Substitutions in a minibinder against an IS200-like transposase domain

The target is a bacterial protein containing an IS200-like transposase domain. Its binding site spans several beta strands and the neighboring loops and helices.

Target sequence: MELQRGRNSVYNIAYHIVWCVKYRKPLLTGRVTKHLEDLLYQIARDNGFTIETIEIMPDHVHLFVRTTPNHLVASMVKVLKGVSARFLFKEFPELKEELWGGHLWNPSYYVGTIGHISEEAVKKYIETQKAGDKNAAPARVH

Starting binder, 73 residues: EYVELDLGDGRVAMIPAEFKEFFEEQKDKLKKIPVKYDKKNGIIIIEYKDKKLYLSEDDAFILEIAGFSLIFQ

Folding the sequences together gives this model.
């Protein structure tokens, strides 16, 4: 469901959402990444929220999501992670060989509400993290 | 066993519950966290109140996204 209508002001809430593959395993590559991207867009459409930008790194996911206040953020993250994991394991059963315990995603995640100026800054931040993540956690390189 | 860490200004990190008290104390500071890194095992170690908190690399990454700087000793 797309919620561009509302009051005479903008009534969309934008979120930056980040989560990791369990153990930070670099499993999101090649066909897995393409399929996950398609899955996440479809999950968003089926649940009435919009993914504006998606960046899939080998070991984690960044989403820029737009929705209305009636969507609970925890519920959106749960459906994105849960449904995507189920379908990725079905399509790529070999992933289970890397992930004892049967969990694709680490349970932790980050959500930031994107304010008036943050949309472009968040997109730039995602791209900066993409370049930095190729160094395997740049903050640890000191 | 995961809980919300409210960072203010509409930002939230879901983290293991045993970390919450420590990171609540840090969010109002410079957010610079002295840590030790067991690189072989991918474990980040924080000493707090005579205990050791053991962060996985994936939990630590989420905390860095949330604005905490991990300062290796």
């Amino acid at each position: 469901m797309e919620l561009q209508r509302g009051r005479n002001s903008v009534y969309n809430i934008a979120y930056h959402i980040v989560w990791c593959v369990k153990y930070r395993k670099p499993l999101l590559t090649g066909r897995v990444t393409k399929h996950l991207e398609d899955l996440l867009y479809q999950i968003a459409r089926d649940n009435g929220f919009t993914i504006e930008t998606i960046e899939i790194m080998p070991d984690h996911v960044h989403l820029f999501v737009r929705t209305t206040p009636n969507h609970l953020v925890a519920s959106m993250v749960k459906v994105l992670k849960g449904v995507s994991a189920r379908f990725l394991f079905k399509e790529f059963p070999e992933l289970k060989e890397e992930l004892w315990g049967g969990h694709l995603w680490n349970p932790s995640y980050y959500v930031g509400t994107i304010g008036h100026i943050s949309e472009e800054a968040v997109k730039k931040y995602i791209e900066t993290q993409k370049a930095g993540d190729k160094n395997a956690a740049p903050a640890r390189v000191h | 066993e995961y809980v919300e860490l409210d960072l203010g200004d509409g930002r939230v990190a879901m983290i293991p519950a045993e970390f919450k008290e420590f990171f609540e104390e840090q969010k109002d500071k410079l957010k610079k966290i002295p840590v030790k890194y067991d690189k072989k095992n991918g474990i980040i170690i924080i000493e707090y109140k005579d205990k050791k908190l053991y962060l996985s690399e994936d939990d630590a990454f989420i905390l860095e996204i949330a604005g905490f700087s991990l300062i290796f000793q």

All structures and effects on binding here come from computation rather than experiment. Each round makes substitutions in the incumbent, the best binder so far.

What does D58→M + I65→V do in round 1? Binder D58 hydrogen-bonds to the backbone of target Y23 and touches target C20, R24 and N106, while I65, on the same helix, meets target V18 and Y110. The result is a large predicted loss, with no reliable binding arrangement. Methionine cannot reproduce aspartate's hydrogen bond, which may contribute.

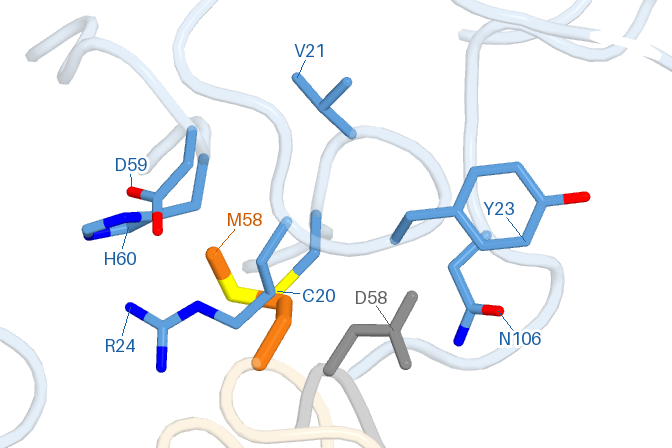
D58→M is overlaid on the incumbent's pose near target Y23, R24 and N106, with the old side chain gray, the new one orange and target residues blue. Dashes in these pictures mark polar contacts in a single prediction; the text goes by what most predictions agree on, which may be fewer bonds.

How does G42→K + D59→E fare in round 2? Binder G42 has no lasting target contact, whereas D59 hydrogen-bonds to target N106 and S108. A predicted loss follows, and the binder's placement becomes uncertain. Glutamate keeps the charge, but its extra carbon may spoil the geometry of those bonds.

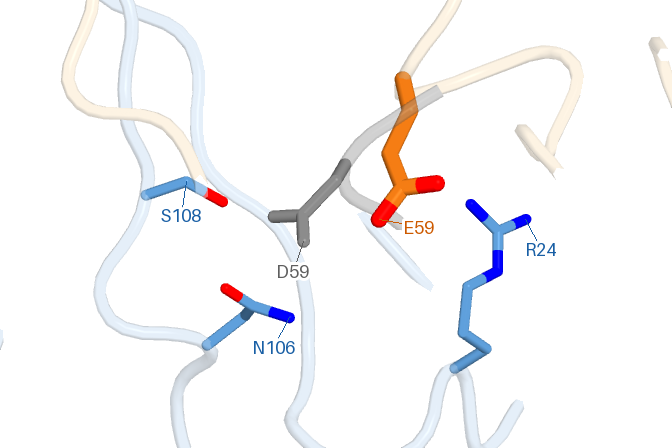
D59→E is shown with target R24, N106 and S108.

What about Y2→S + F61→L in round 3? Binder Y2 rests on target P107 and S108, and F61 on target C20, R24 and H60. The predicted loss is large, and no convincing complex emerges. Removing both aromatic rings probably gives up too much packing surface.

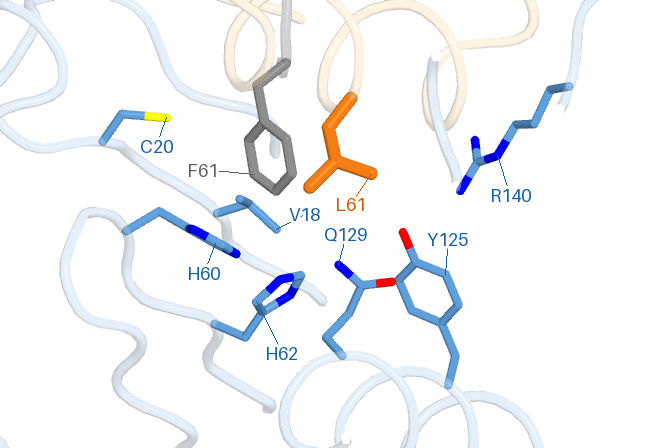
F61→L is shown with target residues including V18, C20 and H60.

Round 4 tries R11→E + E57→M: what happens? Binder R11 lies against target Y110 and G112, and E57 grazes target R24. This pair brings a large predicted loss and leaves the docking unresolved. Glutamate may cover the tyrosine less well than arginine, and methionine may forfeit an attraction to target R24.

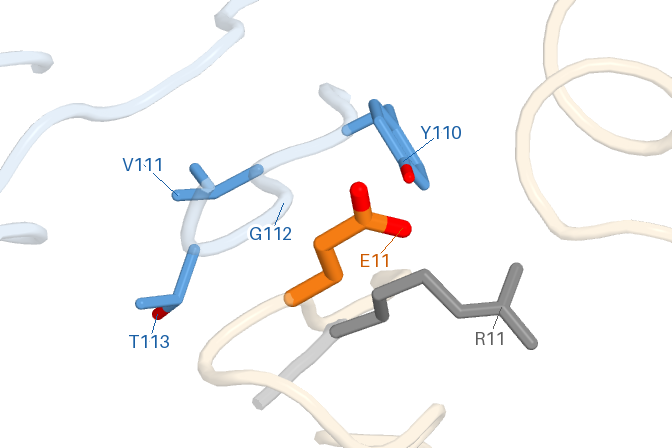
R11→E is overlaid on the incumbent's pose beside target Y110 through T113.

Where does D58→E + I62→W lead in round 5? Binder D58 holds the backbone of target Y23, and I62 nestles among target V18, S108, Y109 and Y110. It leads to a predicted loss, without a dependable pose. Both side chains grow, so crowding is a plausible cause.

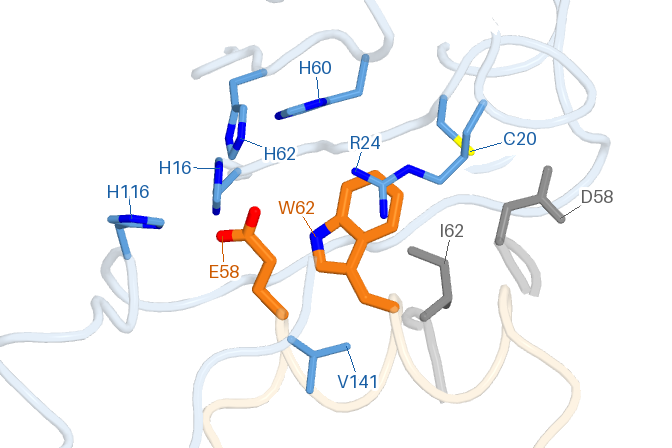
D58→E + I62→W is shown with target residues including C20, R24 and H60.

What should G10→I + I65→Q do in round 6? The loop backbone at binder G10 hydrogen-bonds to target T113, and I65 contacts target V18 and Y110. A large predicted loss results, and the binder cannot be placed reliably. Branched isoleucine may resist a turn that glycine allows, while polar glutamine may suit the hydrophobic patch poorly.

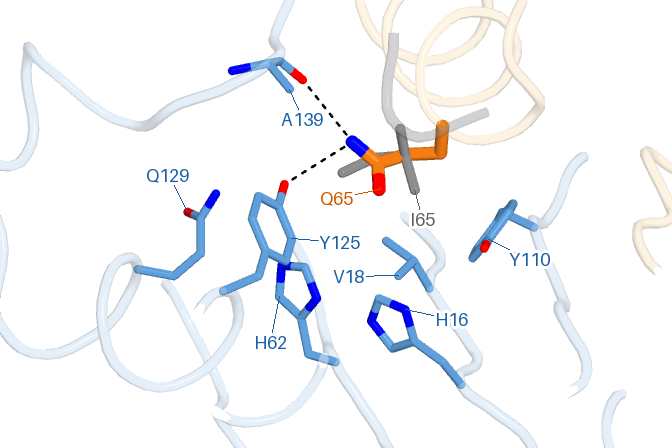
I65→Q is shown with target residues including V18, H62 and Y110.

How does M14→F compare in round 7? Binder M14 touches target S108 and Y109 and pairs its backbone with that of Y109. This is a large predicted gain, and the variant becomes the incumbent. F14 keeps the pairing and packing with Y109 and adds a backbone hydrogen bond to target S108, although binder R11 lets go of target G112. A rigid ring probably fits against the tyrosine better than flexible methionine.

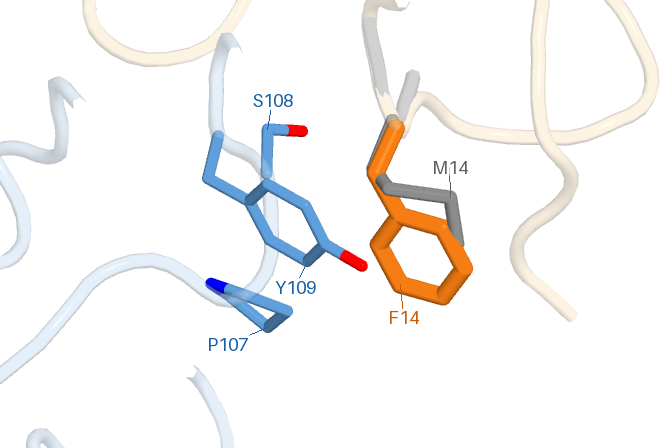
M14→F is shown with target P107, S108 and Y109.

What comes of G10→F + D58→E in round 8? Binder G10 bonds to target T113, and D58 now bonds to the backbone of target Y23 and R24. The design suffers a large predicted loss and shifts position. F10 only brushes target V111 through T113, without glycine's hydrogen bonds, and binder R11 leaves target Y110. E58 keeps the Y23 bond and reaches target C20 and K22, but drops the R24 bond. The extra packing apparently cannot replace the missing hydrogen bonds.

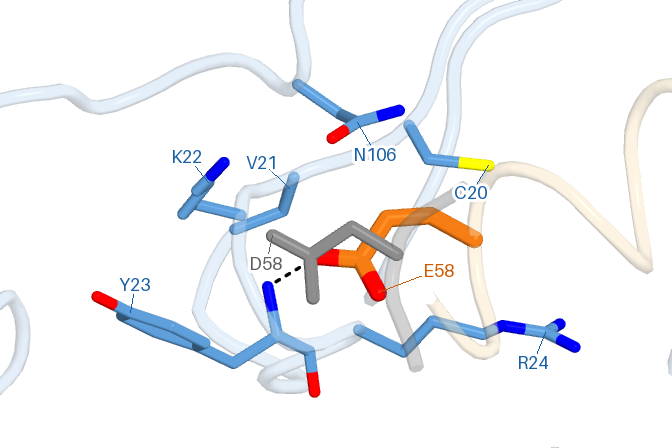
D58→E is shown with target C20 through R24 and N106.

And F14→M + I65→T in round 9? Binder F14 pairs with and leans on target Y109, while I65 covers target V18 and Y110. The prediction is a large loss, with no trustworthy placement. Undoing round 7 probably accounts for some of it, and threonine's hydroxyl may be unwelcome on the hydrophobic patch.

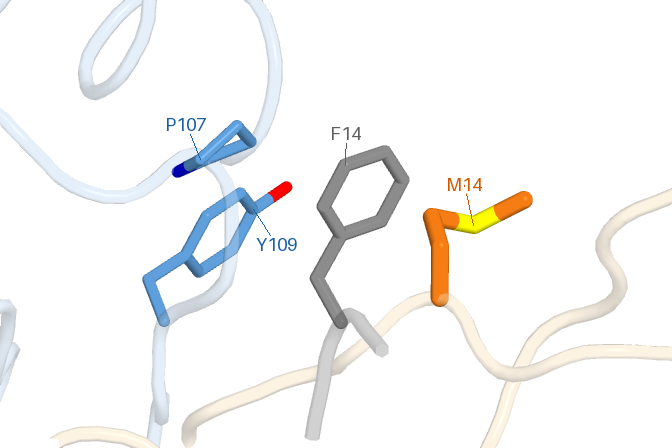
F14→M is overlaid on the incumbent's pose near target P107 and Y109.

What does I65→V do alone in round 10? The isoleucine sits against target V18 and Y110. Predicted binding is essentially unchanged, so the incumbent stays. Valine reaches the same partners, suggesting that isoleucine's extra carbon is dispensable and that D58→M was the likelier problem in round 1.

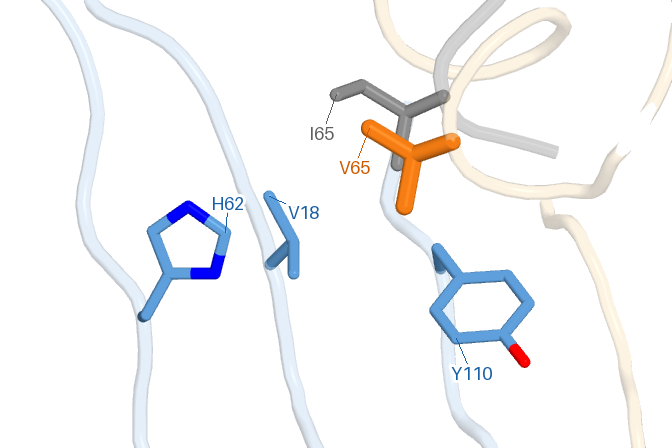
I65→V is shown with target V18, H62 and Y110.

How does I15→E turn out in round 11? Binder I15 makes only glancing contact with target S108. It produces a large predicted loss and an uncertain complex. So slight a contact does not explain this; perhaps a charge here disturbs the binder's own packing, and with it the strand that pairs with the target.

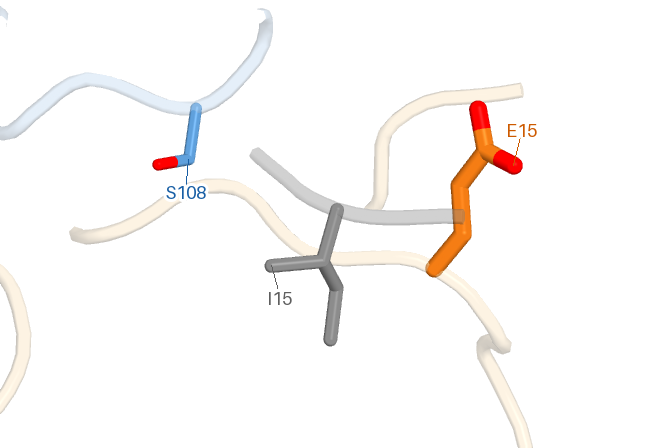
I15→E is shown with target S108.

Round 12 combines G42→K + I65→V: with what effect? Binder G42 has no regular target partner, and I65 meets target V18 and Y110. A predicted gain makes this the new incumbent. V65 keeps both contacts and binder F61 gains target V18, yet K42 makes no stable contact. Since valine alone was neutral, lysine or the combination seems to help indirectly. Suspicion for round 2 now falls on D59→E.

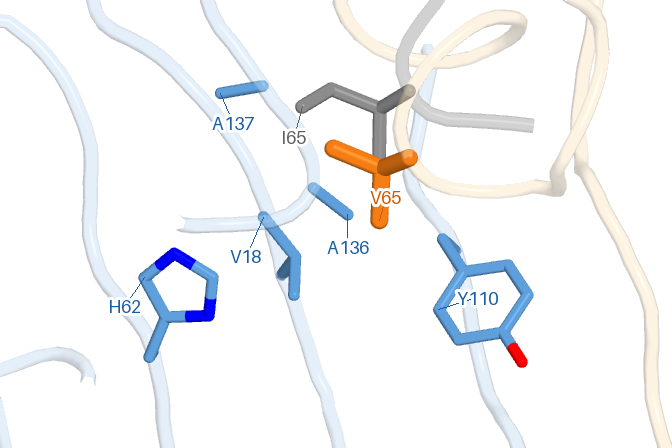
I65→V is shown with target V18, H62, Y110, A136 and A137.

What follows from Y2→F + R11→P in round 13? Binder Y2 touches target P107 and S108, and R11 touches target Y110. There is a large predicted loss, with no clear binding mode. Proline may distort the pairing strand, though a cost from removing tyrosine's hydroxyl cannot be excluded.

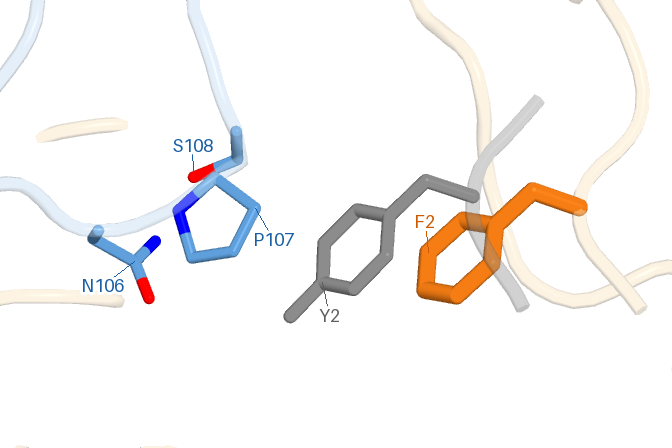
Y2→F is overlaid on the incumbent's pose near target N106, P107 and S108.

How does V12→M + E64→I perform in round 14? Binder V12 pairs its backbone with target V111, and E64 skims target A139. The prediction is roughly level, and neither substitution is kept. M12 preserves the pairing and reaches target Y109, while I64 meets target P138. Binder L7 and I62 also gain contacts, but F61 loses target V18. Added contacts evidently need not improve a design.

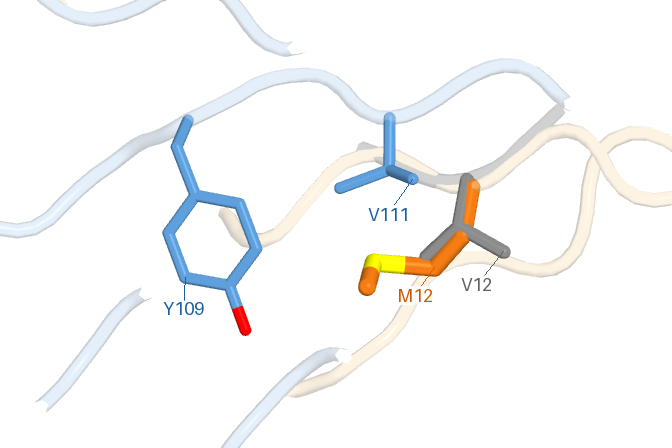
V12→M is shown with target Y109 and V111.

What of V12→R + D59→L in round 15? Binder V12 bonds to target V111 through its backbone, and D59 bonds to target N106 and S108. The outcome is a large predicted loss, and the pose is in doubt. Leucine's side chain cannot hydrogen-bond, a likely cause, although arginine may contribute too.

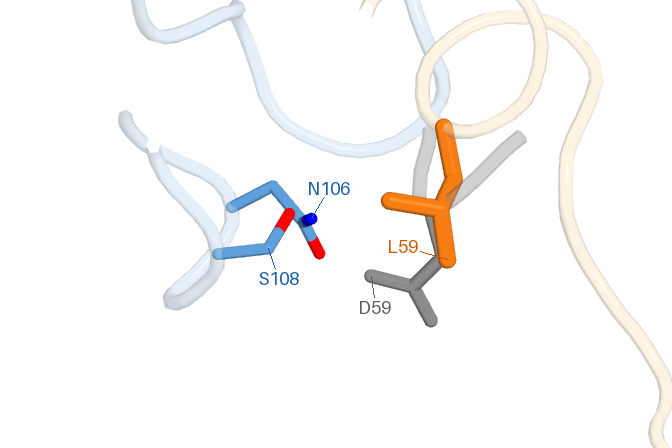
D59→L is overlaid on the incumbent's pose near target N106 and S108.

Where does F14→Q + V65→F land in round 16? Binder F14 lies on target Y109, and V65 on target V18 and Y110. It registers a large predicted loss, without a credible docked position. Glutamine gives up aromatic packing, and phenylalanine may overfill a space suited to valine or isoleucine.

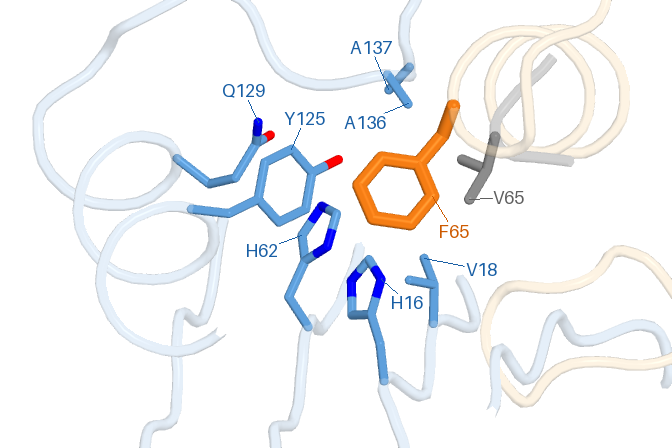
V65→F is overlaid on the incumbent's pose near target H16, V18, H62 and Y125.

What happens with F14→D + V65→F in round 17? The residues replaced are again those against target Y109 and against target V18 and Y110. Here too the predicted loss is large and the placement unreliable. Aspartate generally suits strands poorly, but both rounds share V65→F, so the causes cannot be separated.

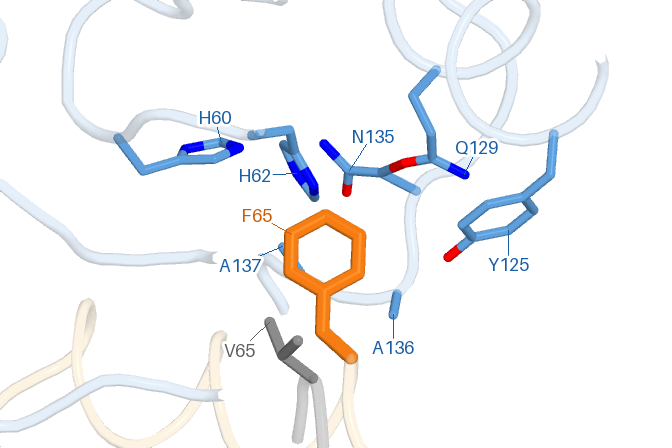
V65→F is overlaid on the incumbent's pose near target H60, H62, Y125 and Q129.

What does K39→E + L63→V yield in round 18? Neither binder K39, in a loop, nor L63, in the interface helix, consistently touches the target. The pair yields a predicted gain and is carried forward. The new residues also lack steady contacts, but binder D58 now packs against target R24, and I62 against target V18. The helix may seat differently, though the contacts do not reveal why.

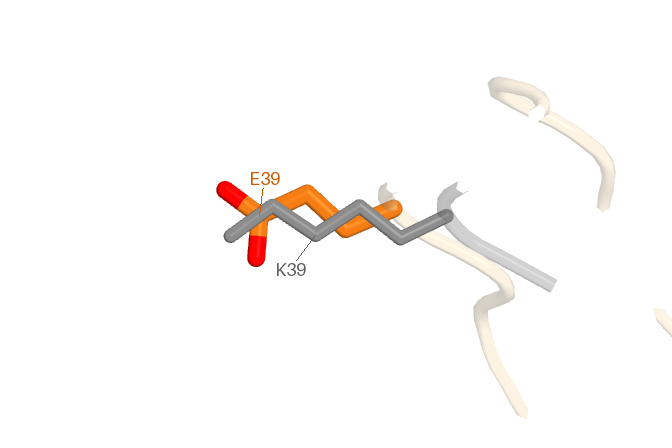
K39→E is shown with no target residue close enough to draw.

The round 18 design is the best overall, carrying M14→F + K39→E + G42→K + L63→V + I65→V. It shows a large predicted gain over the start, and its interface is modelled with confidence.

Final sequence: EYVELDLGDGRVAFIPAEFKEFFEEQKDKLKKIPVKYDEKNKIIIIEYKDKKLYLSEDDAFIVEVAGFSLIFQ

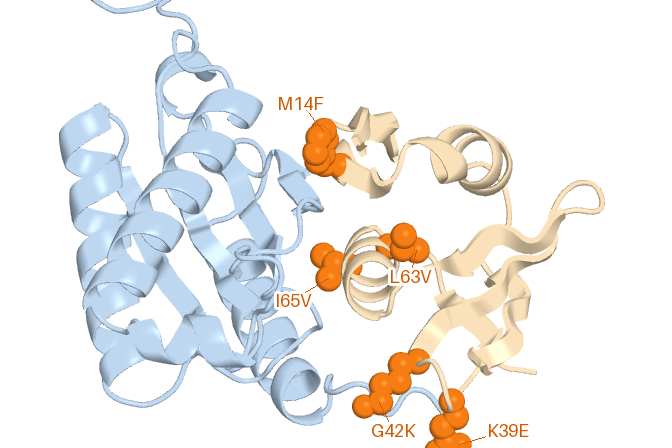
The final complex has the target in pale blue and the binder in pale orange, with side chains that differ from the start as orange spheres.

Against this target, the predictions favor a binder that pairs its backbone at positions 10, 12 and 14 with target T113, V111 and Y109. Phenylalanine at 14 is the clearest single improvement. They also favor keeping glycine at 10, hydrophobic isoleucine at 15, tyrosine at 2 against target P107, and arginine at 11 against target Y110.

On the binder's helix, the favored pattern is short, hydrogen-bonding aspartates at 58 and 59 facing target Y23, N106 and S108. Beside them, phenylalanine at 61, isoleucine at 62 and valine or isoleucine at 65 cover the patch around target V18 and Y110. Positions off the interface can help as well. The predictions disfavor glutamate at 15 and, on the weaker evidence of paired substitutions, replacing either aspartate, proline at 11, bulky residues at 10, large rings at 62 or 65, and polar side chains at 14 or 65.